Designing a minibinder for an autophagy-related protein

The starting design is a 93-residue minibinder that lays a long loop and two helices against its target, an autophagy-related protein from Blepharisma stoltei. All structures and binding outcomes here are computed predictions, not assay measurements.

Target sequence: MSESIMFNYKAQNPLEKRKAECESIMKSWPDRIPIILEKDPRSQLESIQKFKFLCPYDYTVQKFLTSIRLKVNLPKDVALFLFVNGIDLMTGDSTMKEIYERKKDEDGFIYLNYSDHPVLGG

Starting binder sequence: MKRKKIKGYEDLENSKKFSDKNINKAMKIQYKADFKLLDKLKKELKKELKKYYSGDKSKKRIKKIEKLFREIKELEKIFSKNPDKIKKLFAEQ

Structure prediction before any mutation:
Amino acid sequence: MSESIMFNYKAQNPLEKRKAECESIMKSWPDRIPIILEKDPRSQLESIQKFKFLCPYDYTVQKFLTSIRLKVNLPKDVALFLFVNGIDLMTGDSTMKEIYERKKDEDGFIYLNYSDHPVLGG
Amino acid sequence: MKRKKIKGYEDLENSKKFSDKNINKAMKIQYKADFKLLDKLKKELKKELKKYYSGDKSKKRIKKIEKLFREIKELEKIFSKNPDKIKKLFAEQ
């Protein structure tokens, strides 16, 4: 569907700045996945203010999703869905390490979107 | 071992907030919300199909019906991937 979604972090920060920031973070936290998480622009959820996360490598997707749910205090009747680069719905028992190794950006971050819908836009 | 906090980043490593009990509770809440959304989407699809077959076949209605089919299909995949895990979570009171 959508080929790419521009993340605000990428729009506001050139590649060399993003690379330098990610390298600094990974030096300080070598056992964490550095994550940029932004709202799917078409979702009616509130945008989060703190969008930079550090996730242990051994988290499953489900554990990560529920951790985000707890961090943002979503109402009980709101389902949460996560997408990699605004394309692939994150599901199942895959570890965050597996997804990171396959899908990390050239700057070292992995870019995720959150939504209240199980498909992006349209 | 505690590490130096880095400004602007949220570390998801365990605190009392992210205990296994709280994570499991949040998983139940998420699955309940998924079930509720699925029911809502199916009811909405039924309503839109009724309008479609009653003669309102606009492009807008067709696009909405197609989106509802996609959303329902993706939600049903979530339940089919983890049926035993879902049963276990809801068996725990």

The binder's loop pairs backbone to backbone with the target strand carrying K52 and L54. Its first helix crosses the target helix that includes T66 and L70, and its second lies by target F81 and the tail around P118. Changes are always in the binder, and each mutant is made from and compared with the incumbent, the best design so far.

1. What does R3Q+E13L do? Predicted affinity is about the same, and the incumbent stays. In the binder's loop, R3 loses its contact with target W29 and its salt bridge to D31, but also its proximity to the like-charged R32. L13 trades a salt bridge with target R32 for packing against it, and still touches P56. These salt bridges seem dispensable, unless the changes offset each other.

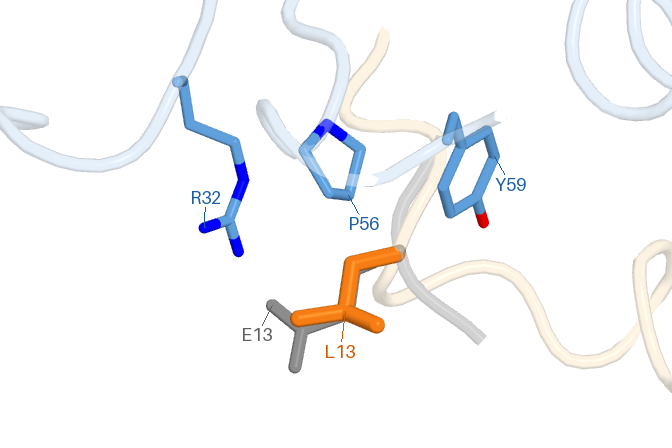
E13L beside target R32, P56 and Y59, with the old side chain gray, the new one orange and target residues blue. Only one of the repeated predictions is pictured each time, with dashes for its possible hydrogen bonds; some don't hold up in repeat predictions, and the text doesn't count them.

2. How does Q30F+R70M fare? It is predicted to bind worse. Q30, in the first helix, hydrogen bonds to target R69 and the backbone of L80. Phenylalanine cannot, and instead lies against target T66, R69, L70 and K76. Binder position 70 only grazes the target's tail either way, so the lost hydrogen bonds are the likelier cause.

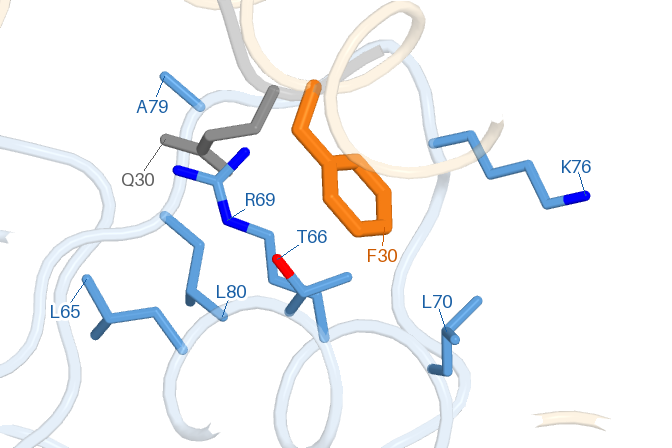
Q30F among target L65, T66, R69, L70, K76, A79 and L80.

3. What follows from M27E+I29P+A33Q? The result is a large predicted loss, with no reliable placement of the binder. All are in the first helix, where M27 touched target Q62 and T66, I29 touched K76, and A33 sat against D77 to A79. Proline may disrupt the helix, and glutamine may crowd a snug site, but neither effect is isolated.

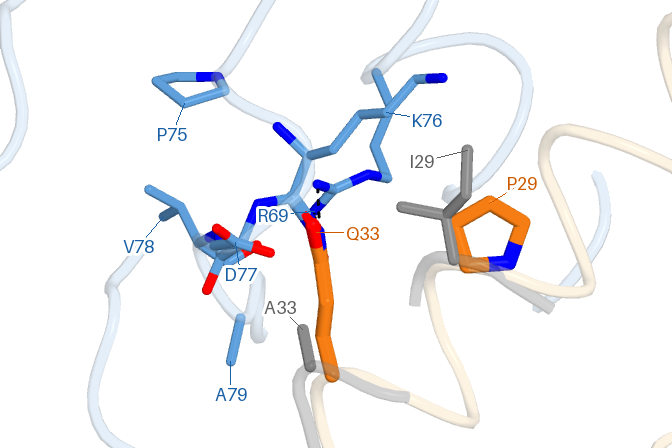
A33Q and I29P near target R69 and P75 to A79.

4. Where does Y9F+E71L rank? It ranks lower. In the loop, F9 keeps the ring's contacts with target I25, K52, L54 and F109, but lacks the hydroxyl that bonded to E21. In the second helix, L71 keeps target P118 and loses V119. Either loss could matter.

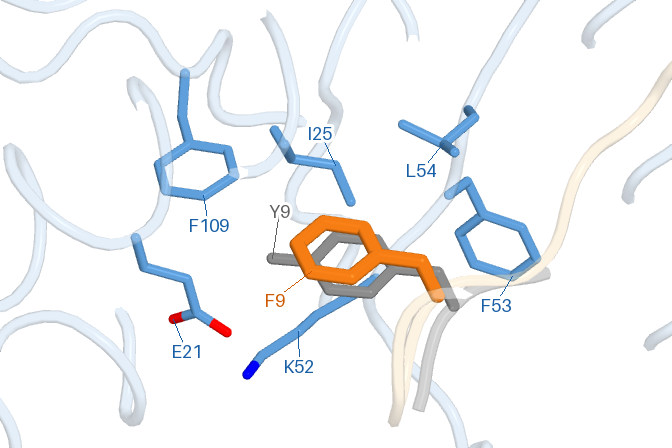
Y9F among target E21, I25, K52, F53, L54 and F109.

5. What about E10R+D34P? This mutant comes out behind in the prediction. R10 preserves the loop's backbone pairing and reaches target K50, but replaces the salt bridge to target K71 with a positive charge among lysines. Position 34 has little target contact, though proline there may strain the first helix.

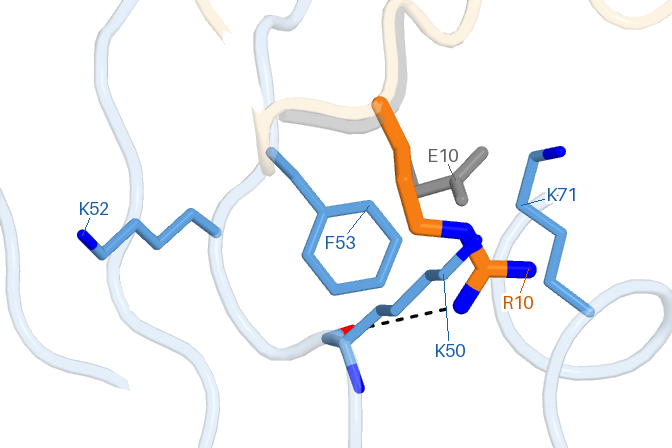
E10R beside target K50, K52, F53 and K71.

6. How does R3V+L75Y compare? Predicted affinity is far lower, and the complex cannot be modelled with confidence. L75, in the second helix, rested against target F81 and P118, where tyrosine may be too bulky. Since the first mutant gave up R3 at little apparent cost, suspicion falls on L75Y.

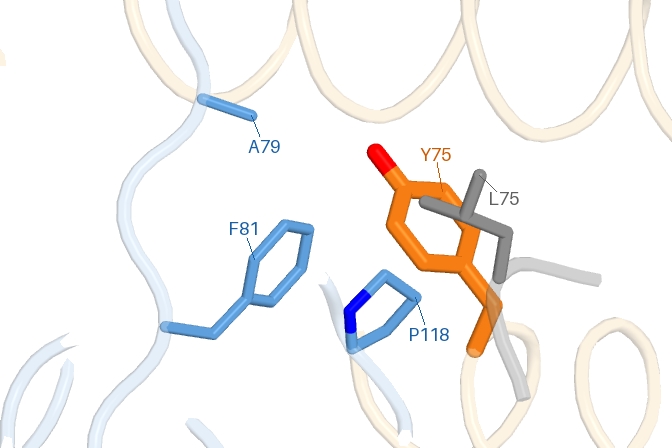
L75Y near target A79, F81 and P118.

7. What is the effect of F18D+Y31H+A33S? It is a predicted loss. The loop's F18 covered target S67, L70 and K71, whereas the short, charged D18 holds no lasting contact. In the first helix, H31 only brushes target Q62, while S33 keeps alanine's contacts and adds a hydrogen bond to the backbone of target V78. Losing the ring at 18 is a plausible cause.

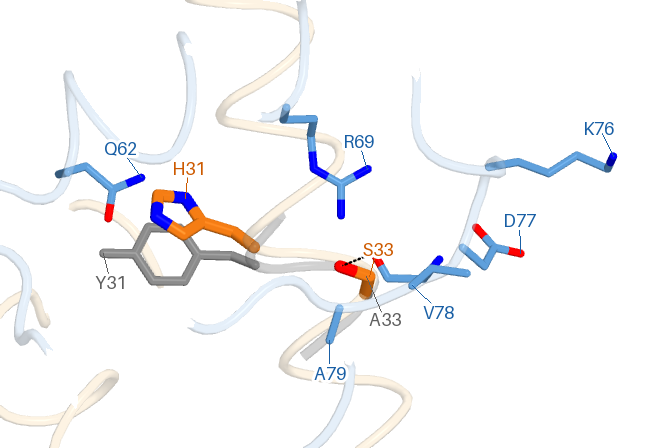
A33S and Y31H near target Q62, R69 and K76 to A79.

8. Does D20E+A26Q alter the ranking? Hardly, so the incumbent stays. The longer side chains reach farther from the first helix: E20 forms a salt bridge with target K63, and Q26 touches T66 as well as L70. Meanwhile, binder E74 and I78 lose contact with target V119 and F81, perhaps cancelling any benefit.

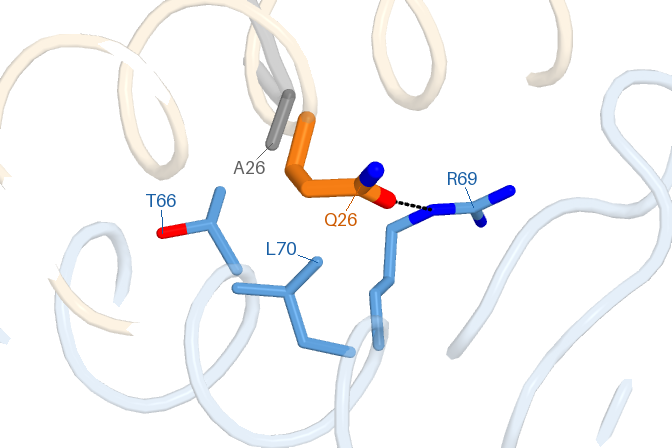
A26Q beside target T66, R69 and L70.

9. How does F18Y+K67Y do? It is predicted to bind better and becomes the incumbent. Y18 keeps a ring on target S67 and L70, though it leaves K71. In the second helix, K67 scarcely reached the target, but Y67 lies along target V119, G121 and G122 and hydrogen bonds to the V119 backbone. Glycines leave backbone exposed for a flat ring to cover, so this new contact probably contributes, although the changes are not tested apart.

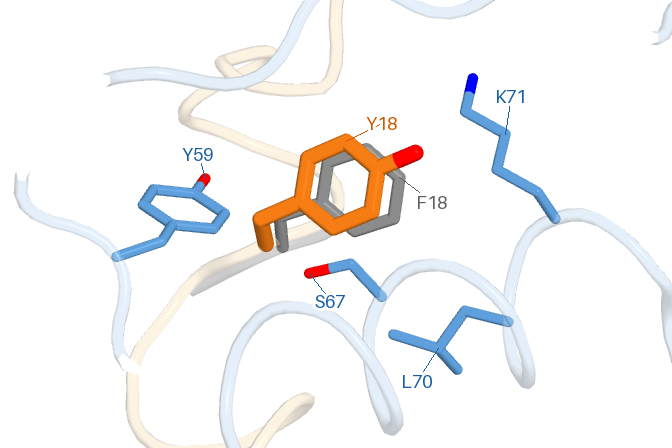
F18Y beside target Y59, S67, L70 and K71.

10. What comes of K4Q+K36Q+L75Y? The mutant ranks far lower. Positions 4 and 36 remain at the margins, by target W29 and D77. Y75 touches target F81 but not P118, and binder Y67 loses its hydrogen bond to the tail. With L75Y again part of a large predicted loss, the ring may well be displacing that tail.

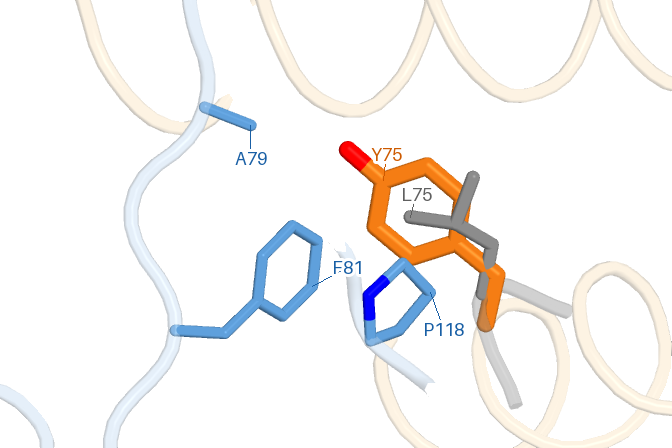
L75Y with target A79, F81 and P118.

11. What does G8Y+Y31L bring? The prediction is essentially level, and the incumbent stays. The loop's new Y8 only skims target K50 and K52. L31 gives up the hydrogen bond that Y31 makes to target Q62 in the incumbent, suggesting that this bond counts for little.

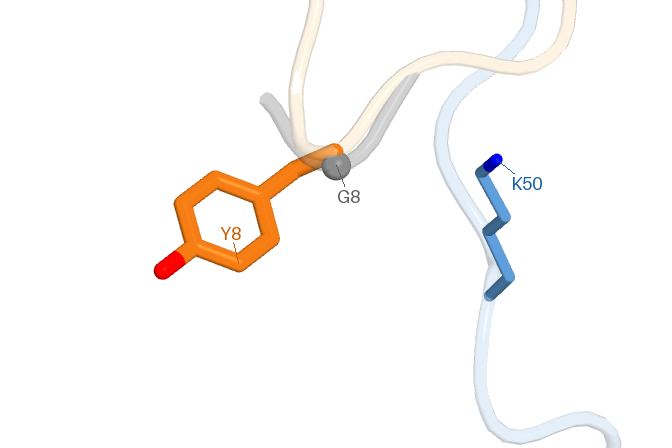
G8Y near target K50.

12. Where does E13D+Q30L land? It falls far behind in the prediction. D13 retains the salt bridge to target R32 and the contact with P56. L30 touches target L65 and R69, but cannot hydrogen bond to R69 or the L80 backbone. Both nonpolar replacements of Q30 accompany predicted losses, which suggests that this site needs its amide.

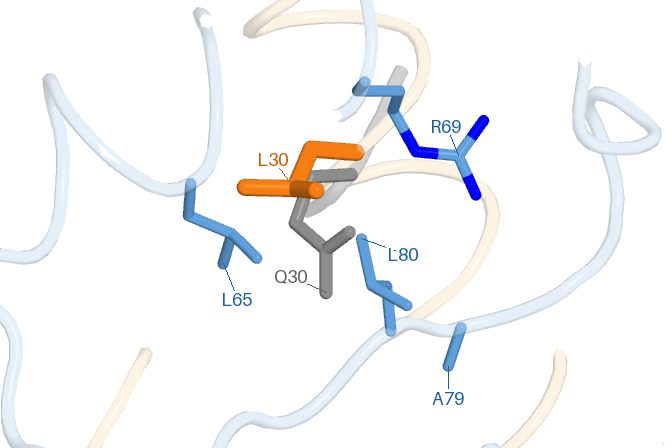
Q30L among target L65, R69, A79 and L80.

13. What happens with Y18V+M27Q? Predicted affinity is much lower, and the binder shifts on the target. V18 touches target L70 but no longer S67, while Q27 loses T66 and nearly leaves Q62. Binder Q30 also loses its hydrogen bond to target R69. The ring and the methionine may together hold the first helix in position.

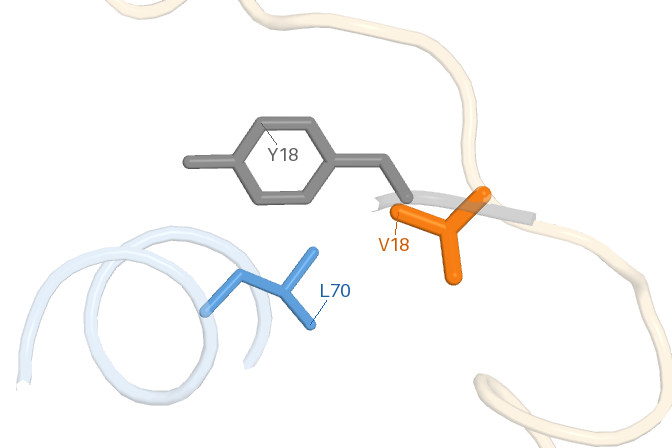
Y18V by target L70, with the old binder laid onto the new pose.

14. How does L37I+L75M+K81Y perform? It is predicted to bind worse. I37, in the first helix, keeps target F81 and adds A79. In the second, M75 keeps target F81 and P118, and Y81 settles on T91 and G92. These contacts do not explain the result, but binder Y67 loses its hold on target V119, which might.

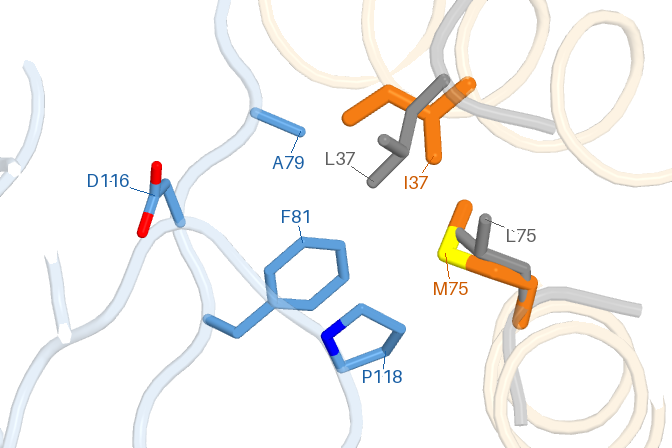
L37I and L75M near target A79, F81, D116 and P118.

15. What does Y9W+I29R+E71R give? It gives a large predicted loss and no trustworthy binding arrangement. Tryptophan may overfill the Y9 site and lacks the hydroxyl for target E21. R29 puts a positive charge near target K76, and R71 replaces a glutamate that hydrogen bonds to target H117 in the incumbent. Any of these could be responsible.

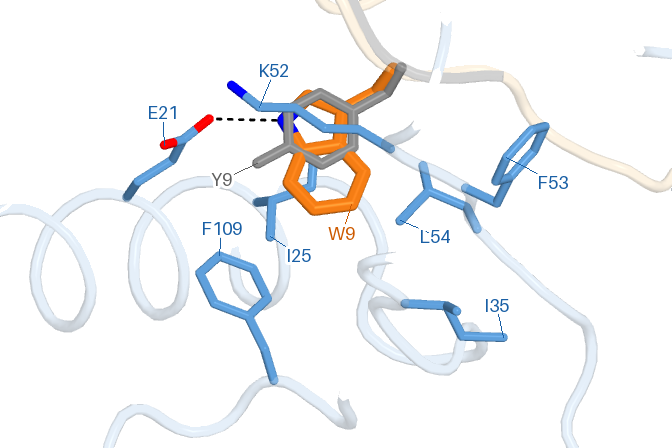
Y9W with target E21, I25, I35, K52, F53, L54 and F109.

16. How does K17L+R61Q+E74A turn out? It comes out ahead in the prediction and is the new incumbent. The loop's L17 touches target L70 as lysine did, but offers that leucine a nonpolar partner. In the second helix, position 61 has no lasting target contact either way, and A74 keeps target P118 while losing V119. Removing charges beside nonpolar surface may help, even though binder Y67 loses its hydrogen bond here too.

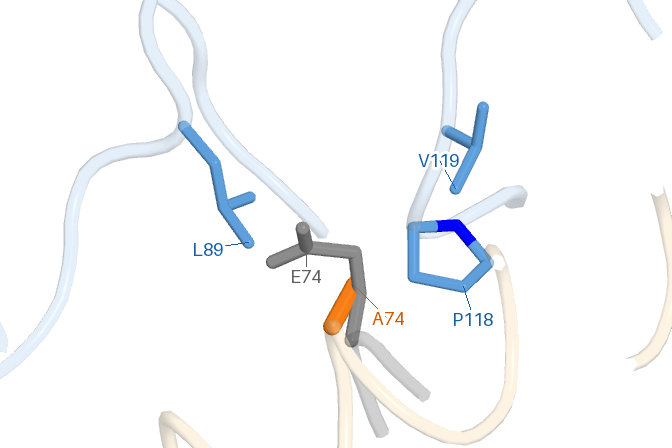
E74A beside target L89, P118 and V119.

17. What is the outcome of P83K+K85L? Predicted affinity is higher, and both changes are kept. Late in the second helix, K85 only grazed target D93, whereas L85 rests on target Q62. Binder N82 now reaches Q62 too, K77 meets target T91, and Y67 regains its bond to the V119 backbone. Position 83 stays off the target, but removing proline may steady the helix.

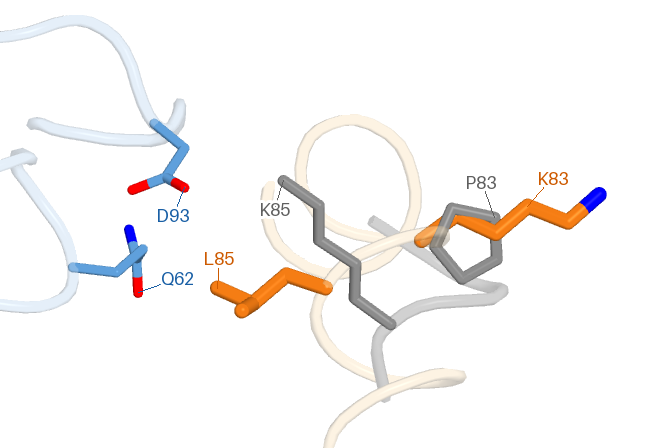
K85L and P83K with target Q62 and D93.

18. Does E10D+N14Q+K81E make a difference? There is no clear predicted change, and the incumbent stands. In the loop, D10 preserves the backbone pairing and the salt bridge to target K71, while Q14 reaches W29. In the second helix, E81 adds hydrogen bonds to target T91 and the G92 backbone. These may merely replace bonds to water.

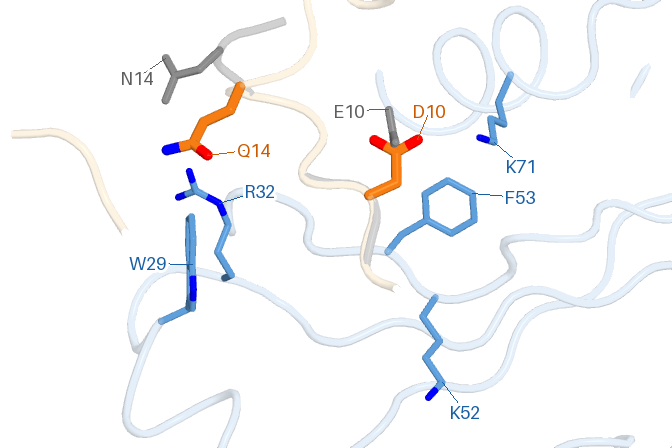
E10D and N14Q near target W29, R32, K52, F53 and K71.

19. How does L12V+M27E+Y67L rank? It ranks lower. The loop's shorter V12 still touches target C55, Y59, F64 and S67, but misses F53. E27 keeps target T66 and loses Q62, and L67 gives up tyrosine's hydrogen bonds and nearly all its contact with the tail. Each change thins a different patch, so none can be singled out.

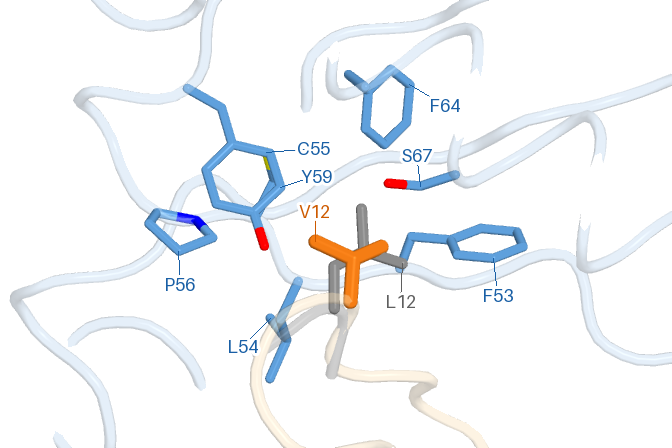
L12V among target F53 to P56, Y59, F64 and S67.

The best design is mutant 17, carrying K17L+F18Y+R61Q+K67Y+E74A+P83K+K85L. It is predicted to bind far better than the starting design, with a confidently modelled interface.

Final binder sequence: MKRKKIKGYEDLENSKLYSDKNINKAMKIQYKADFKLLDKLKKELKKELKKYYSGDKSKKQIKKIEYLFREIKALEKIFSKNKDLIKKLFAEQ

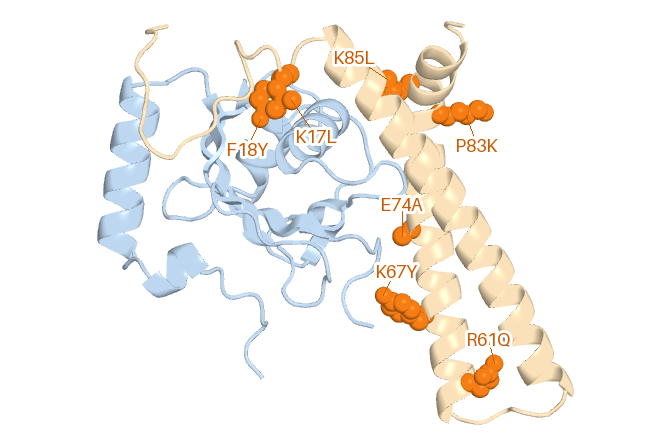
The final complex, with the target pale blue, the binder pale orange and side chains that differ from the start as orange spheres.

Since most changes are tested in groups, what this target wants is an inference. In the binder's loop, the predictions favor backbone pairing with target K52 and L54, tyrosine at 9 to reach target E21, an acid at 10 facing target K71, and leucine at 12 against target F53 and F64. Over target L70, they favor leucine at 17 and an aromatic ring at 18. In the first helix, they favor methionine at 27, a small residue at 33, and glutamine at 30 to bond with target R69 and the L80 backbone.

Along the target's tail, the predictions favor binder tyrosine at 67, glutamate at 71, alanine at 74 and leucine at 75, with leucine at 85 against target Q62. They weigh against tyrosine at 75, nonpolar residues at 30, small ones at 18, reversed charges at 10 or 71, and proline within the helices. Extra polar contacts at the edges bring no clear predicted gain.